# Mutating a nanobody against a Trametes cubensis lectin

The starting design was a 126-residue nanobody, modelled with its CDR2 and CDR3 loops lying against strands of its target, a lectin from Trametes cubensis.

Target: MSGRFVVVNNSSAPVYAFVSKYSYAQGSDAWYSIPAGAADVWARDNWELIAFTIGDDNRAGVYVKVNKTVIYNSISDLVIVN

Starting design: QVQLVESGGGLVQAGGSLRLSCAVSGRTDDILLFGWFRQAPGKEREFVAGILSNGAYSYVADSAKGRFTISRDNAKNSVYLQMDSLKPEDTALYYCAASETLGRIVNRPASEFDYWGQGTQVTVSS

Predicted starting complex, target first:
Amino acid sequence: MSGRFVVVNNSSAPVYAFVSKYSYAQGSDAWYSIPAGAADVWARDNWELIAFTIGDDNRAGVYVKVNKTVIYNSISDLVIVN
Amino acid sequence: QVQLVESGGGLVQAGGSLRLSCAVSGRTDDILLFGWFRQAPGKEREFVAGILSNGAYSYVADSAKGRFTISRDNAKNSVYLQMDSLKPEDTALYYCAASETLGRIVNRPASEFDYWGQGTQVTVSS
């Protein structure tokens, strides 16, 4: 089975998340809004770039091994956990 | 088919503690989220806590924050609700729930969970 990423929005406002699809051509690399206190899941096979935005200048990103959970606390506070 | 069985309920005095357990069995590979709910007589089922199936993130409702802790033990296929500093208003039938989808975690509606246990009674006396 392919692996996955979970992204959790642990902030008080919506955030847009992007997960690249270099490892999984059938995946989506669109920006998705994640409401405050919500999470979403992406199917991927390997390392991917994960980016966040709350506006044009407020962006952050990480390069993450598959099967990790990325917790968004703010543009300056991203936590990668198993 | 996923089955959830709660245990650990009982009668306890105010200020006391209980640990609820939810044994999870069946086809569990697709479960992404677990939750605890409670229902007092004459009231609607109320969200208490939620946890990702991998244990990486959890949330406890404001009414129980600082007093209750949700945790996950993958090795034992169990979800726990540690309840400390119990109050009479915590008296309710407590339900374990599971979902194959994510989305809202914080205060997730009961209608968004796919599987439910039969509940375990918690009674807190003054």
């Amino acid at each position: 089975m392919s692996g996955r990423f979970v992204v959790v929005n642990n902030s008080s406002a919506p955030v847009y998340a992007f997960v690249s699809k270099y490892s999984y051509a059938q995946g989506s690399d669109a920006w998705y809004s994640i409401p405050a206190g919500a999470a979403d899941v992406w199917a991927r096979d390997n390392w991917e770039l994960i980016a966040f935005t709350i506006g044009d200048d407020n962006r952050a990103g990480v390069y993450v091994k598959v099967n990790k959970t990325v917790i968004y606390n703010s543009i300056s506070d991203l936590v990668i956990v198993n | 088919q996923v089955q959830l069985v709660e245990s650990g309920g009982g009668l306890v005095q105010a200020g006391g503690s209980l640990r609820l357990s939810c044994a999870v069995s069946g086809r569990t590979d697709d479960i992404l989220l677990f939750g605890w709910f409670r229902q007092a007589p004459g009231k609607e089922r109320e969200f208490v806590a939620g946890i990702l199936s991998n244990g990486a993130y959890s949330y406890v409702a404001d009414s129980a924050k600082g007093r209750f802790t949700i945790s996950r033990d993958n090795a034992k296929n169990s979800v726990y609700l540690q309840m400390d500093s119990l109050k009479p208003e915590d008296t309710a039938l407590y339900y374990c729930a599971a979902s194959e989808t994510l989305g809202r975690i914080v205060n997730r509606p009961a209608s968004e969970f796919d599987y439910w246990g039969q509940g375990t009674q918690v009674t807190v006396s003054s």

With each chain numbered sequentially, CDR2 placed N54 and A56 at target T69, and Y57 against target V8 and N10. In CDR3, L102 rested on target V6, A39 and D40, while backbone hydrogen bonds joined G103 to target A39, and I105 and V106 to target G37. All structures, and all effects on binding, came from computation rather than experiment.

## 1. V106S

The first mutation put serine in place of V106, which lay against target G37. Predicted binding was much weaker. No reliable pose emerged, but this position may need more nonpolar surface than serine offers.

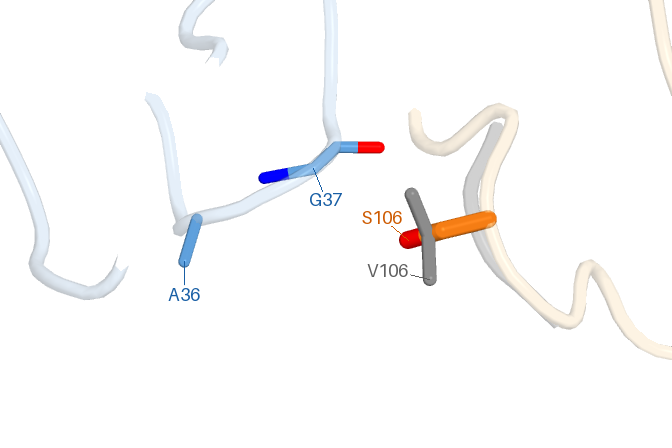
V106S overlaid on the earlier pose, with the old side chain gray, the new one orange and target A36 and G37 blue. Only one of the repeated predictions is pictured each time, with dashes for its possible hydrogen bonds; the text counts only contacts that most of the models share.

## 2. G103A

Alanine added a methyl group to G103, the backbone partner of target A39. Predicted affinity decreased sharply, and the nanobody's placement became uncertain. Such close backbone pairing perhaps left no room for a side chain.

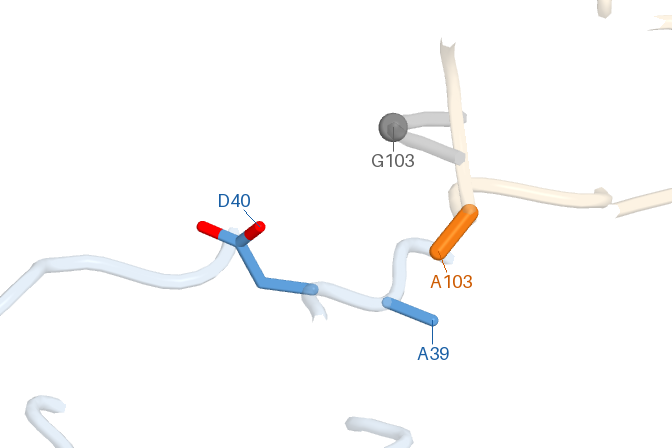
G103A on the earlier pose, beside target A39 and D40.

## 3. L52V

Binder L52, which only grazed target V6, V8 and T69, was shortened to valine. This was expected to hurt binding badly. No dependable pose resulted, and leucine's light contacts did not explain so large a loss.

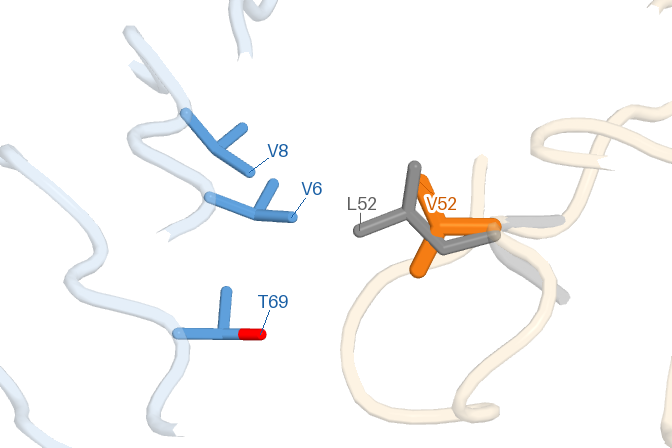
L52V on the earlier pose, near target V6, V8 and T69.

## 4. A56D

Aspartate replaced A56, which rested on target T69. The mutation was predicted to boost binding, and this design became the running best. D56 kept that contact, hydrogen-bonded to the threonine and reached target V81. Pairing a carboxylate with a polar neighbour while covering more surface probably accounted for the gain.

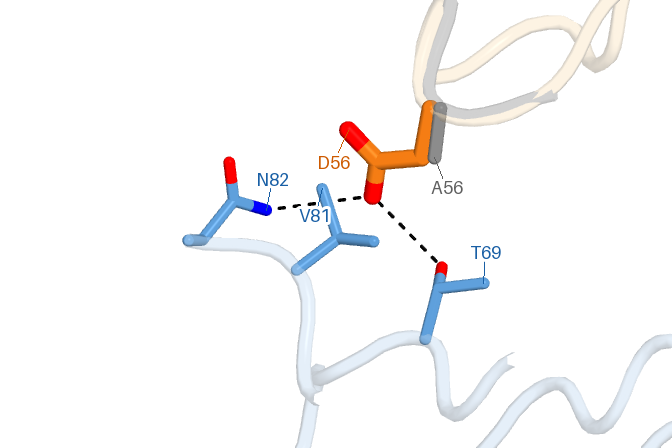
A56D with target T69, V81 and N82.

## 5. L102W/R104K

Two CDR3 residues changed together: L102, then lying on target A39 and D40, and R104, which brushed target G37 and A38. The pair was expected to reduce affinity greatly. The model settled on no clear arrangement; tryptophan may have been too bulky, but its effect could not be separated from lysine's.

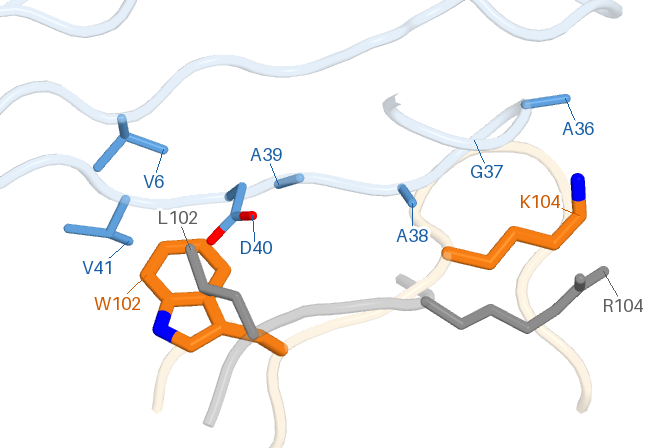
L102W/R104K with target V6 and the stretch from A36 to V41.

## 6. D56F/Y57R

Phenylalanine replaced D56, which touched target T69 and V81, and arginine replaced Y57, which touched target V8 and N10. Predicted binding was far weaker than for the running best. New contacts could not be assigned, though losing two hydrogen-bonding side chains was a plausible cause.

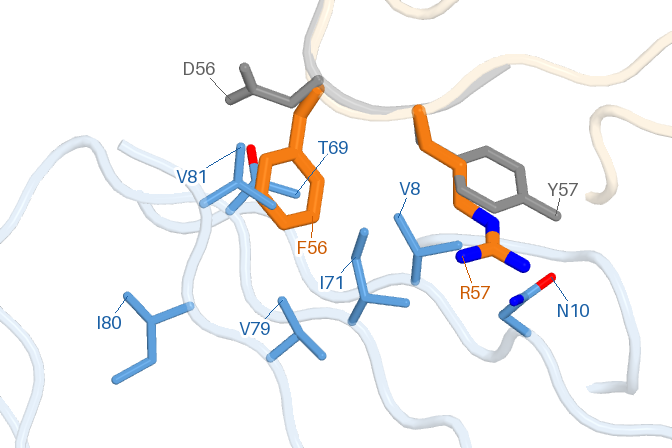
D56F/Y57R on the earlier pose, near target V8, N10, T69 and V81.

## 7. V106F

Binder V106, against target G37, was enlarged to phenylalanine. This was predicted to diminish binding substantially, so valine stayed. F106 retained both the packing and the backbone hydrogen bond at target G37, leaving the loss unexplained by contacts.

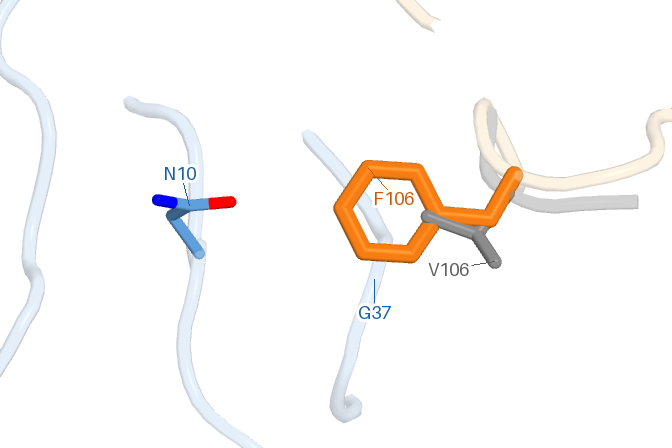
V106F with target N10 and G37.

## 8. N54D

Binder N54, hydrogen-bonded to target T69, became the similarly shaped aspartate. Predicted affinity decreased steeply, with no trustworthy pose. The amide may have been needed as a hydrogen-bond donor, or a second negative charge near binder D56 may have been unfavourable.

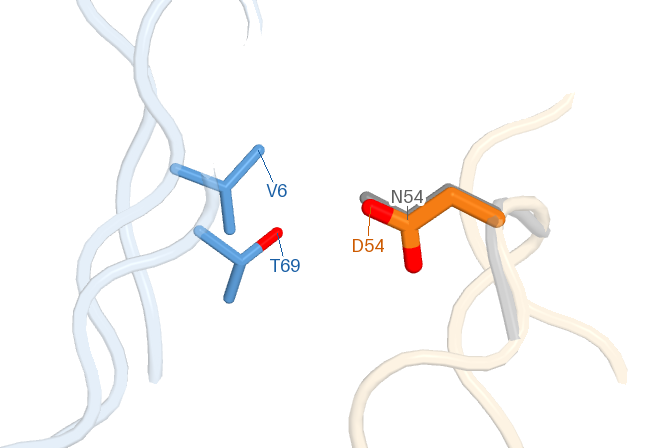
N54D on the earlier pose, beside target V6 and T69.

## 9. D56Y/Y57Q

Tyrosine took the place of D56 at target T69 and V81, and glutamine that of Y57 at target V8 and N10. Together they were expected to hurt binding severely. The binding geometry was unresolved. Crowding at binder position 56, loss of the ring at 57, or both could have been responsible.

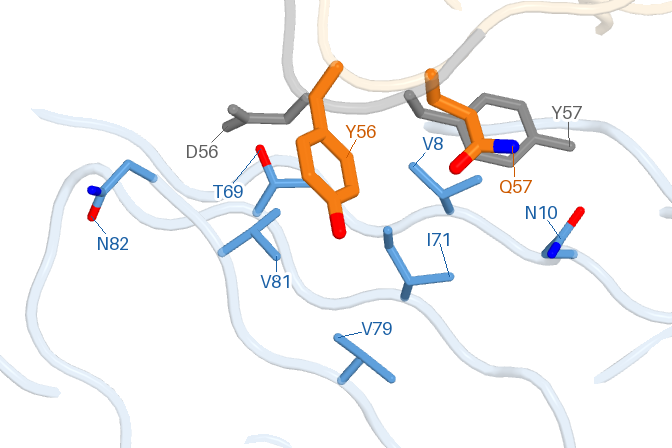
D56Y/Y57Q with target V8, N10, T69 and V81.

## 10. Y57F/V106F

Phenylalanine replaced both Y57, which lay on target V8 and hydrogen-bonded to target N10, and V106, which lay on target G37. Predicted binding was stronger, and both mutations joined A56D in the running best.

F57 gave up the hydrogen bond but packed against target I71 as well as V8 and N10. F106 kept its contacts with target G37 and also met N10. Since V106F alone had been unfavourable, the gain apparently depended on Y57F. Removing the hydroxyl may have let both rings settle around target N10, although Y57F was never tried alone, so any benefit from F106 remained unproven.

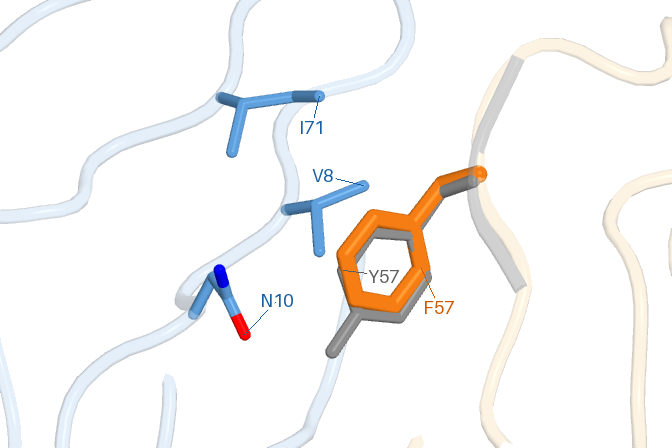
Y57F with target V8, N10 and I71.

## 11. F57I

Isoleucine replaced the F57 ring that covered target V8, N10 and I71. The mutation was expected to reduce affinity markedly, and the complex could not be modelled with confidence. Hydrophobicity alone seemed insufficient: a branched side chain probably could not span this patch as a flat ring did.

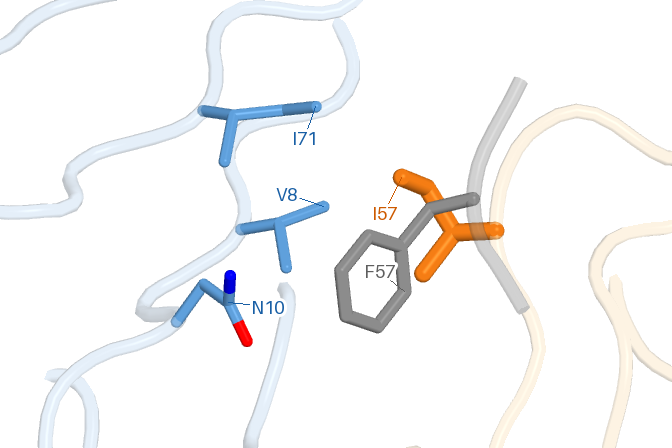
F57I with target V8, N10 and I71.

## 12. F57E/F106L

This design exchanged F57, on target V8, N10 and I71, for glutamate, and F106, on target N10 and G37, for leucine. Predicted binding was much weaker, and no convincing pose appeared. A charge on the largely nonpolar patch was a likely cost, though leucine may also have contributed.

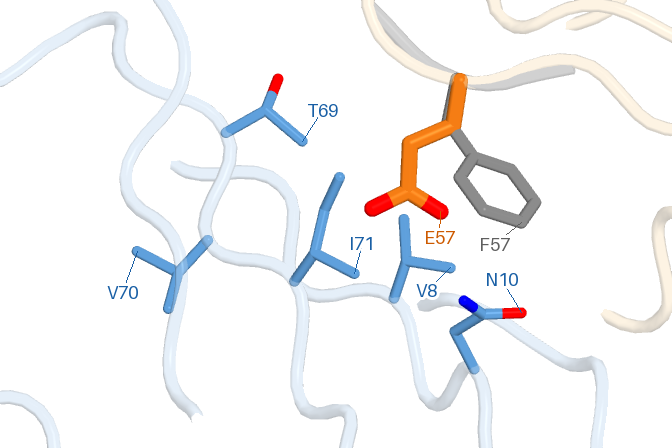
F57E on the earlier pose, near target V8, N10 and I71.

## 13. L32R/G103S

In CDR1, L32, which just reached target R4, became arginine, while G103, bonded to target A39, became serine. The combination was predicted to diminish binding greatly. Its placement was uncertain. Repulsion between the arginines and crowding at binder position 103 were both plausible, but neither was isolated.

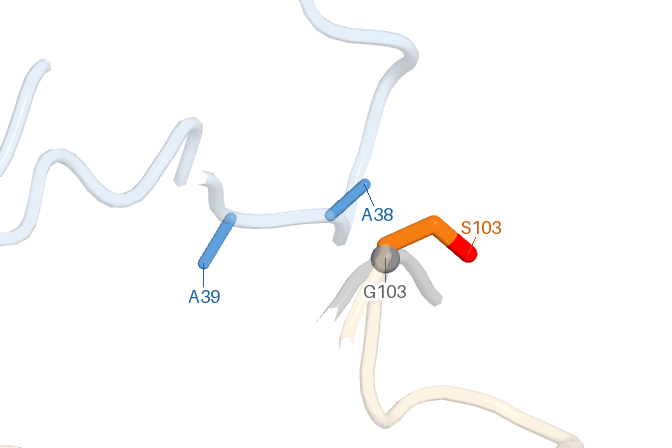
G103S on the earlier pose, beside target A38 and A39.

## 14. I105V/F106Y

Binder I105, resting on target A39, lost a carbon, and F106, against target N10 and G37, gained a hydroxyl. Predicted affinity decreased by a wide margin. Both backbone bonds to target G37 survived, Y106 hydrogen-bonded to target N10, and binder D56 reached target N82, but V105 did not touch target A39. Lost packing or the cost of burying a hydroxyl may have outweighed the new contacts.

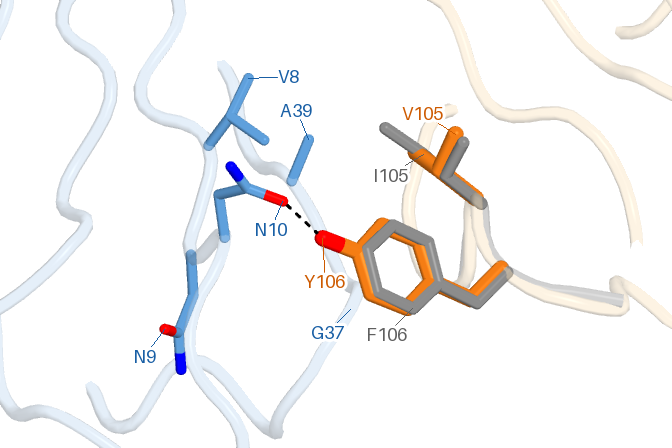
I105V/F106Y with target N10, G37 and A39.

## 15. G103W

Tryptophan, the largest residue, replaced G103 opposite target A39. This was expected to hurt binding heavily, and it yielded no reliable pose. As with alanine, the side chain may have obstructed backbone pairing or prevented a loop shape accessible to glycine.

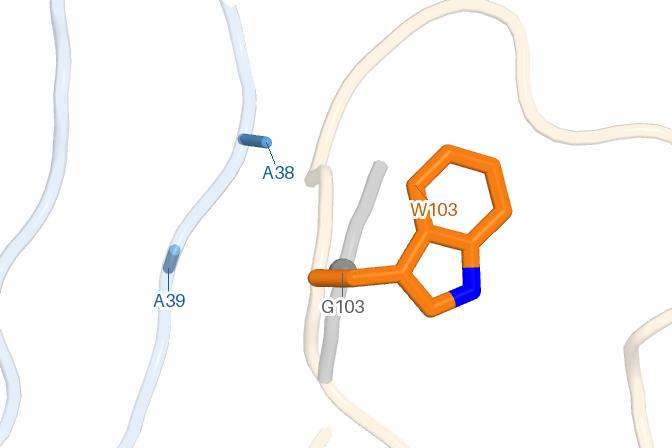
G103W on the earlier pose, beside target A38 and A39.

## 16. L32E

Glutamate replaced L32, which had only marginal contact with target R4. The mutation was expected to enhance affinity and was carried forward. E32 formed a salt bridge with that arginine, and the complementary charges probably outweighed an accompanying loss of packing between binder I105 and target A39.

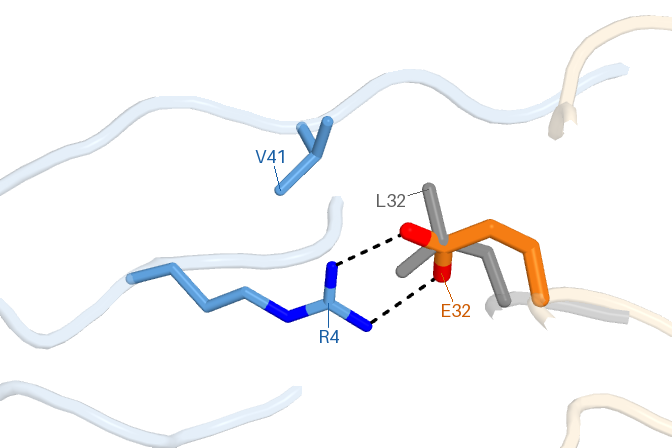
L32E with target R4 and V41.

## The final design

The best design overall carried L32E/A56D/Y57F/V106F. Its interface was modelled with confidence, and its predicted binding was far stronger than the starting design's.

Final sequence: QVQLVESGGGLVQAGGSLRLSCAVSGRTDDIELFGWFRQAPGKEREFVAGILSNGDFSYVADSAKGRFTISRDNAKNSVYLQMDSLKPEDTALYYCAASETLGRIFNRPASEFDYWGQGTQVTVSS

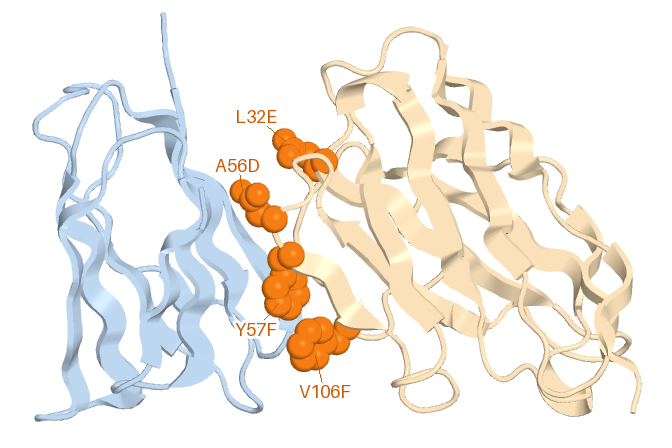
The final complex, with the target pale blue, the binder pale orange and the mutated side chains as orange spheres.

## What this target wants from a binder

The predictions favoured a CDR3 that paired its backbone with the target's, through G103 at target A39 and I105 and F106 at target G37, with L102 lying over target A39 to V41. They favoured phenylalanine at binder position 57, covering target V8, N10 and I71, and accepted phenylalanine at 106 only in its company. Around these contacts they preferred specific polar partners: binder N54 and D56 at target T69, and E32 opposite target R4.

The single changes to avoid, by these predictions, were a side chain at binder position 103, valine at 52, aspartate at 54, isoleucine at 57 and serine at 106. Rings at 56, polar or charged replacements for the ring at 57, tryptophan at 102 and the I105V/F106Y pair were also disfavoured, though that evidence came only from double mutations.